# Substitutions in a nanobody designed against a FolB domain-containing protein

Target, a FolB domain-containing protein from Campylobacterales: MPYTITIEALQLEAVIGVLDAEREKEQPVTAECEIVYERGEDDVIVDYALVAAMIVDMLKKGQYFLLEDALSEIVEAIKASYPVITAVRLKLCKPQILQNCNVCVEKSIKY

Starting design, a nanobody (VHH) of 126 residues: QVQLQESGGGLVQAGGSLRLSCAASGGERKPFGMAWFRQAPGKAREFAAGINWFSGATDYEDSVKGRFTISRDNAKNTMYLQMNSLKPEDTAVYYCAAILQYVGDDWYSASAYQYWGKGTQVTVSS

Structure prediction before any mutation:
């Protein structure tokens, strides 16, 4: 029977995007992550605190130009770290890039 | 299970260059990161350089910044360490190591790494 871990409202600041202002200064980024896994008999678990920290670290160090590239690399890293994962959904948002909406890009993959 | 094999060590005069290679084989999953550690005679094994396998982001110990460059070739499952402007204090056994998952700042600690090569000797003479 599958279980789902949900990491909600993960907040950080990062250099992300292609605009000149975005390259010069960190902006707020929010993340939401959903991880589906099958509970096994081995000692390996999905450590959601470390997953949250990995997302923050990769975004801060990566200084990505495109959210799509960040999503692809981070989702691949999550699955590789925990082979028991059967699906990952990661959504990254720039809440301050537009004045009247929250802009997000999402990647979802099943294994 | 991942097997790591270093090559490229040897004797070189100060100011010279060497390129170390670490070939990874036998594993079914990609590591989260790989690193070079070094152990000088009578000293502890210390982090020298590391690379995130997914993003390519790198980090270096202060004494090697600007002289050493870590890189990867994902197609060959091989990590490299280009060592330029070598100094006698760079003399050490160099180990490649792999970590399978994110561990925060513990990745600078040898105890966080699950897979190790046998090491390759680098000797820098005056």
């Amino acid at each position: 029977m599958p279980y789902t871990i949900t990491i909600e409202a993960l907040q950080l600041e990062a250099v992300i995007g292609v605009l000149d202002a975005e390259r010069e200064k960190e902006q707020p980024v929010t993340a939401e992550c959903e991880i589906v896994y099958e509970r096994g008999e081995d000692d390996v678990i999905v450590d959601y605190a470390l997953v949250a920290a990995m997302i923050v670290d990769m975004l801060k160090k990566g200084q990505y130009f495109l959210l799509e590239d960040a999503l692809s690399e981070i989702v691949e890293a999550i699955k590789a770290s925990y082979p028991v994962i059967t699906a990952v959904r990661l959504k990254l948002c720039k809440p301050q890039i537009l004045q009247n909406c929250n802009v997000c890009v999402e990647k979802s993959i099943k294994y | 299970q991942v097997q790591l094999q270093e090559s490229g060590g040897g004797l070189v005069q100060a100011g010279g260059s060497l390129r170390l290679s670490c070939a990874a084989s036998g594993g079914e999953r990609k590591p989260f990161g790989m690193a070079w550690f070094r152990q000088a005679p009578g000293k502890a094994r210390e982090f020298a350089a590391g690379i995130n396998w997914f993003s390519g982001a790198t980090d270096y110990e202060d004494s090697v910044k600007g002289r050493f460059t870590i890189s990867r070739d994902n197609a060959k499952n091989t990590m490299y360490l280009q060592m330029n402007s070598l100094k006698p204090e760079d003399t050490a056994v160099y180990y490649c190591a792999a970590i399978l998952q994110y561990v925060g700042d513990d990745w600078y600690s040898a105890s966080a790494y699950q897979y190790w090569g046998k090491g390759t000797q680098v000797t820098v003479s005056s």

The site on the target was largely helical. One stretch presented L50, A53, M54, D57, M58, K61 and G62, and another E73, E76, A77, A80 and S81, with Y64, Y82 and P83 in adjoining loops. Methionines and alanines thus offered a nonpolar surface flanked by charged and polar groups.

Residues are numbered sequentially along each chain, without an antibody numbering scheme, and substitutions always refer to the binder. Each variant was built on the running best, initially the starting design, and compared with it. All structures and binding effects were computed, not measured.

## S55T + L100K + Q101R + A110P

In CDR3, Q101 packed on target S81, L100 grazed A80 and S81, and A110 made no steady contact. S55 in CDR2 only brushed target M58, Y64 and E73. The four substitutions were predicted to make the binder far inferior to the running best. No reliable pose emerged, so the loss could not be traced to any one of them.

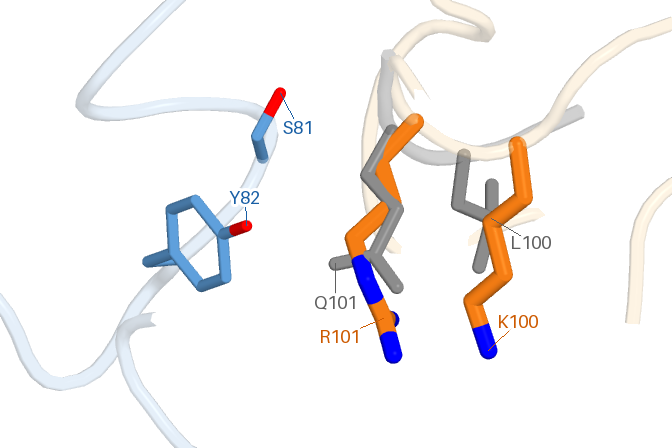
Q101R and L100K near target S81 and Y82, with old side chains in gray, new ones in orange and target residues in blue. Each close-up shows one of several predicted models, with close polar atoms joined by dashes; the text goes by what most predictions agree on, which may be fewer bonds.

## R29K + F32D + L100H + Y102S

In CDR1, R29 hydrogen-bonded to the target backbone at A80 and S81 and lay against P83, while F32 packed on target M54 and A77. In CDR3, L100 lay at the fringe and Y102 covered target A53, M54 and D57. The set was a large predicted loss for binding, leaving no dependable pose. Replacing two aromatic rings with small polar groups may have stripped away too much nonpolar packing.

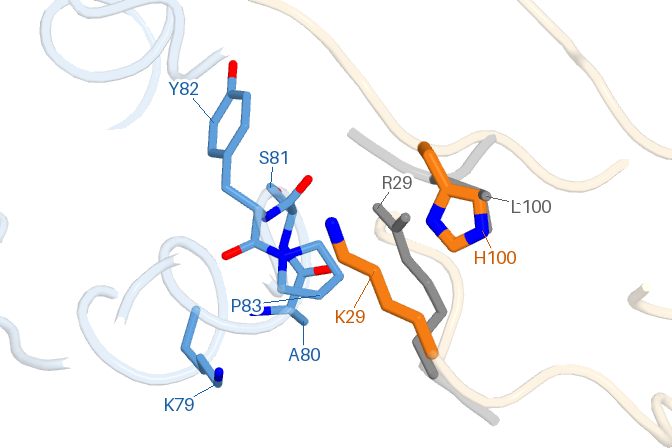
R29K and L100H, overlaid on the earlier pose, near target A80, S81, Y82 and P83.

## F32V + F54W + Q101T + Y102L

This variant changed the rings of F32 and Y102, both against target M54, and that of binder F54 in CDR2, which packed on target E76, A77 and A80. It also replaced Q101, beside target S81. The computed effect on binding was strongly unfavorable, and the complex could not be placed with confidence. All three ring positions remained hydrophobic, suggesting that shape mattered too, although no substitution was isolated.

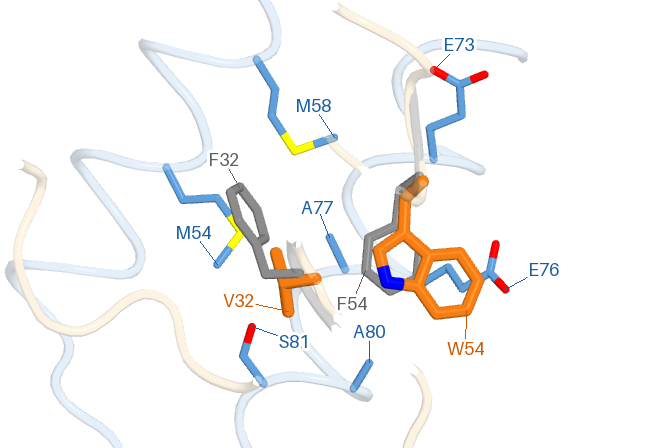
F54W and F32V, overlaid on the earlier pose, near target M54, M58, E76, A77 and A80.

## F54K

Here only binder F54, resting on target E76, A77 and A80, was replaced. Judged against the running best, F54K conferred greatly diminished predicted binding, with no well-defined pose. Lysine could in principle pair with target E76, but a flexible, charged chain was probably a poor substitute for a flat ring over two alanines.

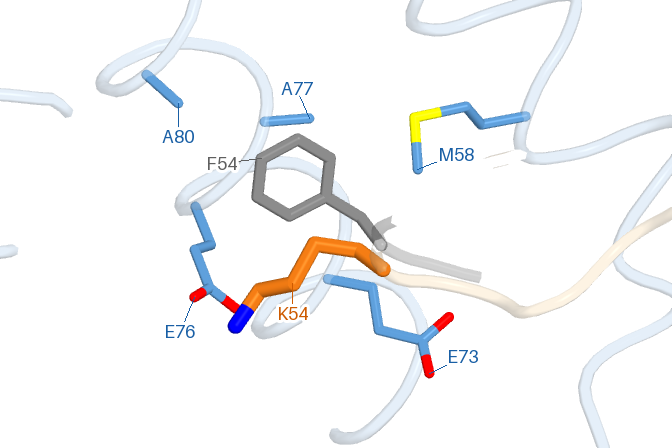
F54K, overlaid on the earlier pose, near target E73, E76, A77 and A80.

## F32D + L100A + Y102W + Y108H

F32 and Y102 both packed on target M54, whereas the CDR3 residues L100 and Y108 made only glancing contact, the latter with target K61. This variant was modelled as a much weaker binder, without a trustworthy pose. Placing aspartate against nonpolar target M54 and A77 was one plausible cause, but the other substitutions could also have contributed.

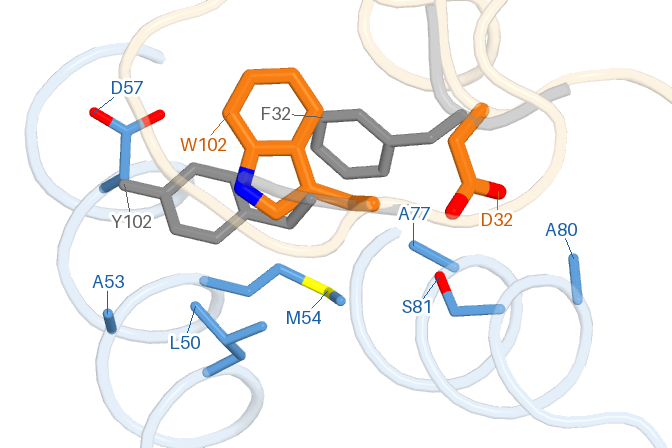
Y102W and F32D, overlaid on the earlier pose, near target A53, M54, D57 and A77.

## G33A + S55N

G33 in CDR1 had no stable target contact, and S55 only skimmed target M58, Y64 and E73. The pair was predicted to make the binder superior to the running best and was carried forward. N55 hydrogen-bonded to the backbone of target M58 and to Y64, and packed on both. Its longer amide side chain apparently reached partners that serine could not. A33 still made no steady contact, though it may have stiffened the loop, and the two effects were not separated.

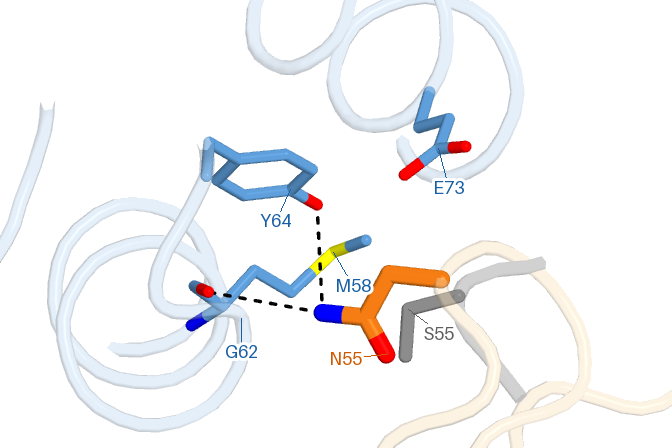
S55N near target M58, G62, Y64 and E73.

## F54I

In the new running best, binder F54 still lay on target E76, A77 and A80. F54I was a large computed loss for binding and yielded no reliable pose. Isoleucine kept the position hydrophobic, but its branched side chain presumably could not reproduce the ring's broad contact with the helix.

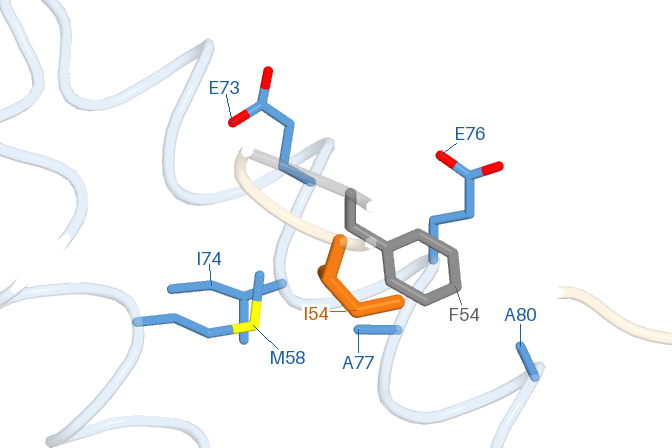
F54I, overlaid on the earlier pose, near target E73, E76, A77 and A80.

## F54L + Y102L

Binder F54 packed on the target helix bearing A77 and A80, and Y102 on the one bearing A53 and M54. The predicted effect of placing leucine at both positions was strongly unfavorable. No convincing pose remained, perhaps because the binder had lost a flat packing surface on each helix at once.

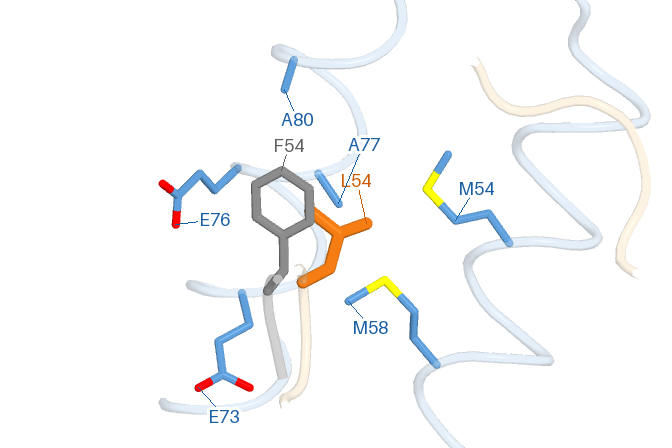
F54L, overlaid on the earlier pose, near target M58, E76, A77 and A80.

## Y102V + D105W

Both positions lay in CDR3, where Y102 covered target A53, M54 and D57 and D105 made no lasting contact. Relative to the running best, the pair conferred sharply diminished binding in the model, and the pose became uncertain. Valine was probably too short to cover the same surface, although the added tryptophan might also have disturbed the loop.

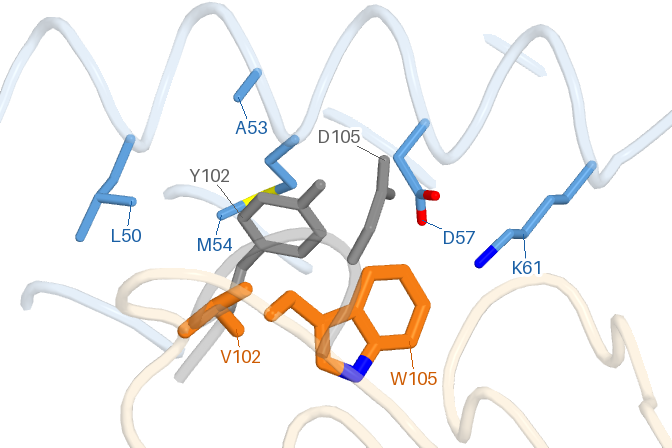
Y102V and D105W, overlaid on the earlier pose, near target A53, M54, D57 and K61.

## R29F + N55R

R29 hydrogen-bonded to the target backbone at A80 and S81, and N55 to the M58 backbone and Y64. This variant was predicted to be a far weaker binder and had no credible pose. Phenylalanine has no side-chain hydrogen-bond donor, and arginine may have been too long for the space asparagine occupied. Either could have accounted for the result.

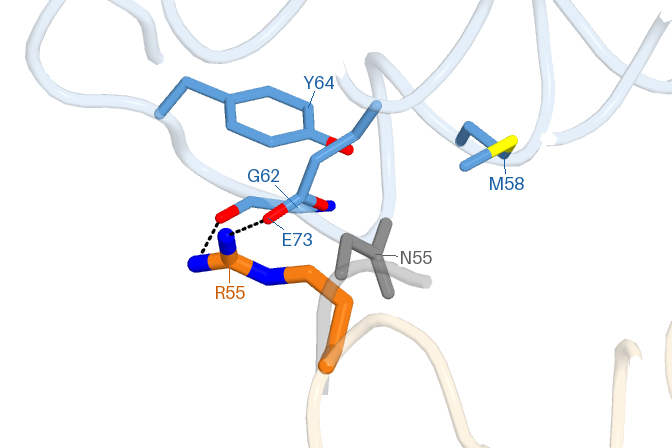
N55R near target M58, G62, Y64 and E73.

## Y102L + D105S

This variant again replaced Y102, on target A53, M54 and D57, together with D105, which lacked a steady partner. The modelled binder was far inferior to the running best and could not be confidently positioned. Loss of the tyrosine ring seemed the likelier cause, though an indirect role for D105 was not excluded.

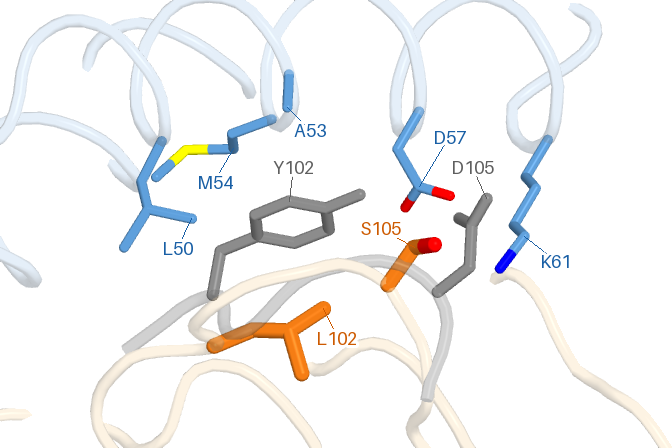
Y102L and D105S, overlaid on the earlier pose, near target A53, M54, D57 and K61.

## F54W

This substitution enlarged the binder ring that sat on target E76, A77 and A80. F54W was a large predicted loss for binding. W54 kept those contacts and added target M58. Elsewhere, however, R29 lost its hydrogen bond to the target S81 backbone, binder K30 its salt bridge with target E76, and N55 its packing on M58. The bulkier indole seemed to fit only by displacing its neighbors.

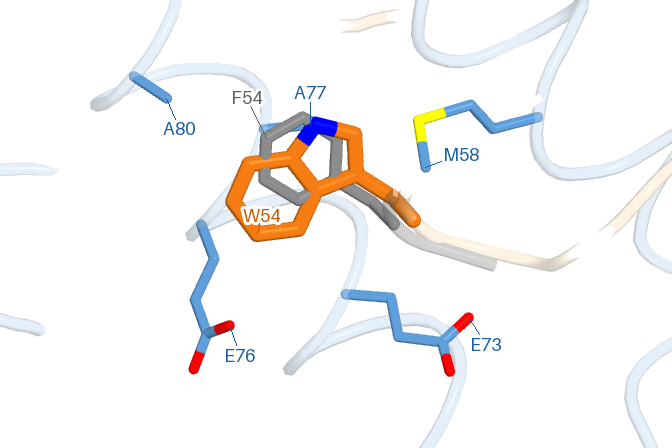
F54W near target M58, E76, A77 and A80.

## R29A + K30T + F54W + Y102F

In CDR1, R29 bonded to the target backbone and K30 paired with target E76, while binder F54 and Y102 each packed on a helix. The computed effect of changing all four was strongly unfavorable, with no secure pose. F54W had already fared poorly alone, and removing the CDR1 polar contacts may have added to that. Nothing could be concluded about Y102F itself.

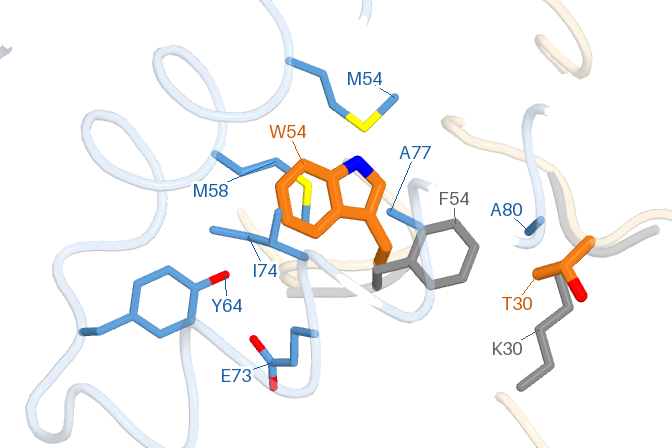
F54W and K30T, overlaid on the earlier pose, near target M58, E73, A77 and A80.

## F32Y

In the running best, F32 packed on target M54 and M58. F32Y conferred improved predicted binding and was retained. Y32 preserved that packing and hydrogen-bonded to target D57. Binder W107 in CDR3 also gained a hydrogen bond to D57, while Q101 no longer packed on target S81. Tyrosine probably suited this position because its ring covered the methionines while its hydroxyl reached their polar border.

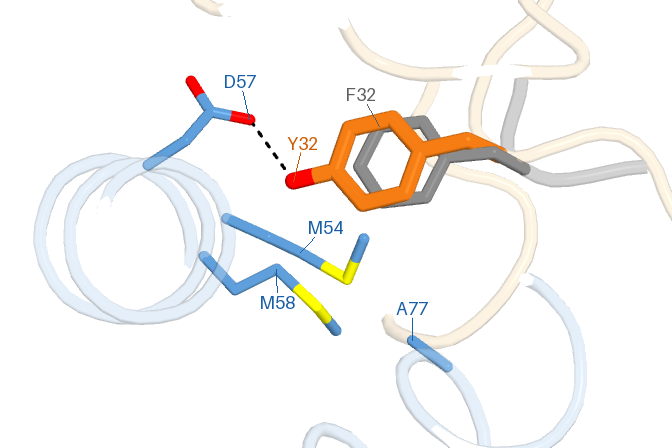
F32Y near target M54, D57, M58 and A77.

## E28D + I99L + Q101R + S109E

By this stage Q101 packed on and hydrogen-bonded to target Y82. E28 in CDR1, and I99 and S109 in CDR3, had no steady target contacts. The variant was predicted to be a stronger binder and became the running best. R101 packed on target S81 and Y82, and Y32 gained packing on target A77, while the other new residues remained without steady partners. Y32 and W107 lost their hydrogen bonds to target D57, and N55 its packing on target E73. With this mix of gains and losses, the contacts did not clearly explain the improvement. Q101R had also appeared in the first variant, so that setback did not rule out arginine here.

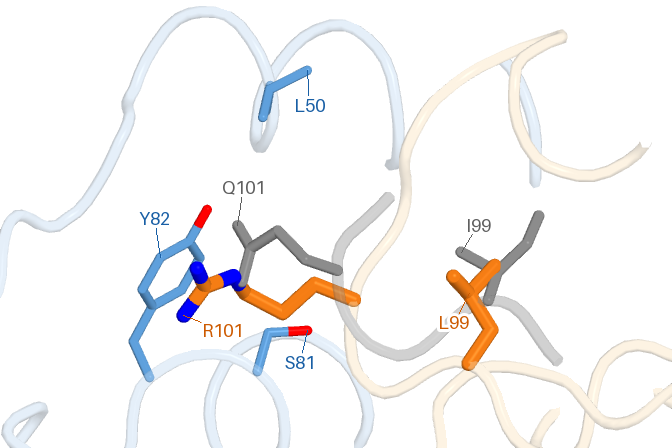
Q101R and I99L near target L50, S81 and Y82.

## R29K + F54L

R29 still bonded to the target backbone at A80 and S81 and packed on P83, and binder F54 covered target E76, A77 and A80. The pair was expected to make the binder far inferior to the running best. K29 merely grazed P83, and L54 packed on target M58 and A77, giving up E76 and A80. N55 also lost its hydrogen bond and packing with M58, and R101 its packing on target Y82. Preserving charge and hydrophobicity was apparently no substitute for the guanidinium group and the ring, though their contributions were not separated.

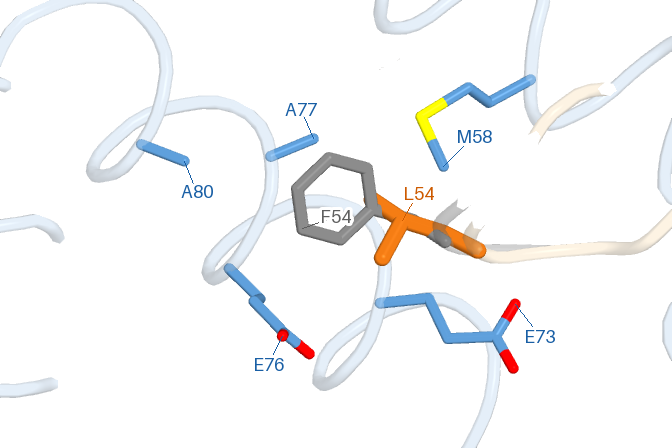
F54L near target M58, E76, A77 and A80.

## R101L

R101 lay against target S81 and Y82. R101L was a predicted loss for binding and was not kept. L101 packed only on S81, and Y32 lost its contact with target A77. Leucine probably lacked the reach or polar tip needed to engage Y82, which both glutamine and arginine had touched.

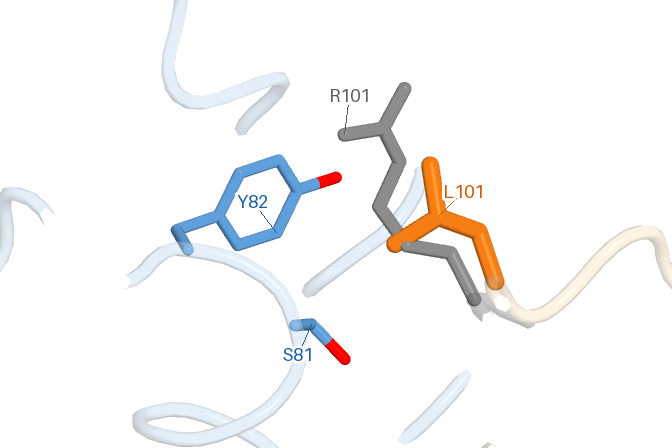
R101L near target S81 and Y82.

## Final design

Sequence of the best design overall: QVQLQESGGGLVQAGGSLRLSCAASGGDRKPYAMAWFRQAPGKAREFAAGINWFNGATDYEDSVKGRFTISRDNAKNTMYLQMNSLKPEDTAVYYCAALLRYVGDDWYEASAYQYWGKGTQVTVSS

It carried E28D + F32Y + G33A + S55N + I99L + Q101R + S109E. Its predicted binding was far better than that of the starting design, and its interface was modelled with confidence. Alongside the contacts described above, binder A57 packed on target K61, and Y102 reached target L50.

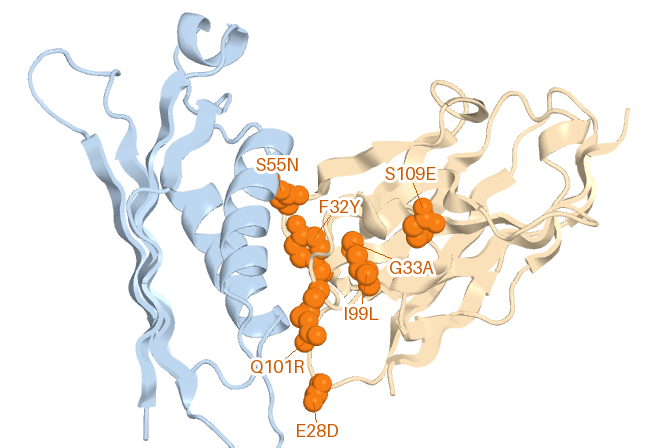
The final complex, with the target in pale blue, the binder in pale orange and side chains that differ from the start as orange spheres.

## What the target favors

The predictions favored aromatic rings over the target's methionines and alanines. Binder position 54, on target E76, A77 and A80, was best served by phenylalanine, as lysine, isoleucine and tryptophan each fared far worse alone. At position 32, on target M54, M58 and A77, tyrosine outperformed phenylalanine. Y102, on target L50, A53, M54 and D57, also appeared important: every variant replacing it fared poorly, although it was never changed alone.

Around this core, the predictions favored polar side chains of suitable reach. These were R29 for the target backbone at A80 and S81, K30 for target E76, N55 for the target M58 backbone and Y64, and R101 for target S81 and Y82. Only R101 was tested by a single substitution, so the other preferences were less certain. The results argued against trading the core rings for aliphatic or charged groups, enlarging position 54, or assuming that a chemically conservative substitution would preserve the fit.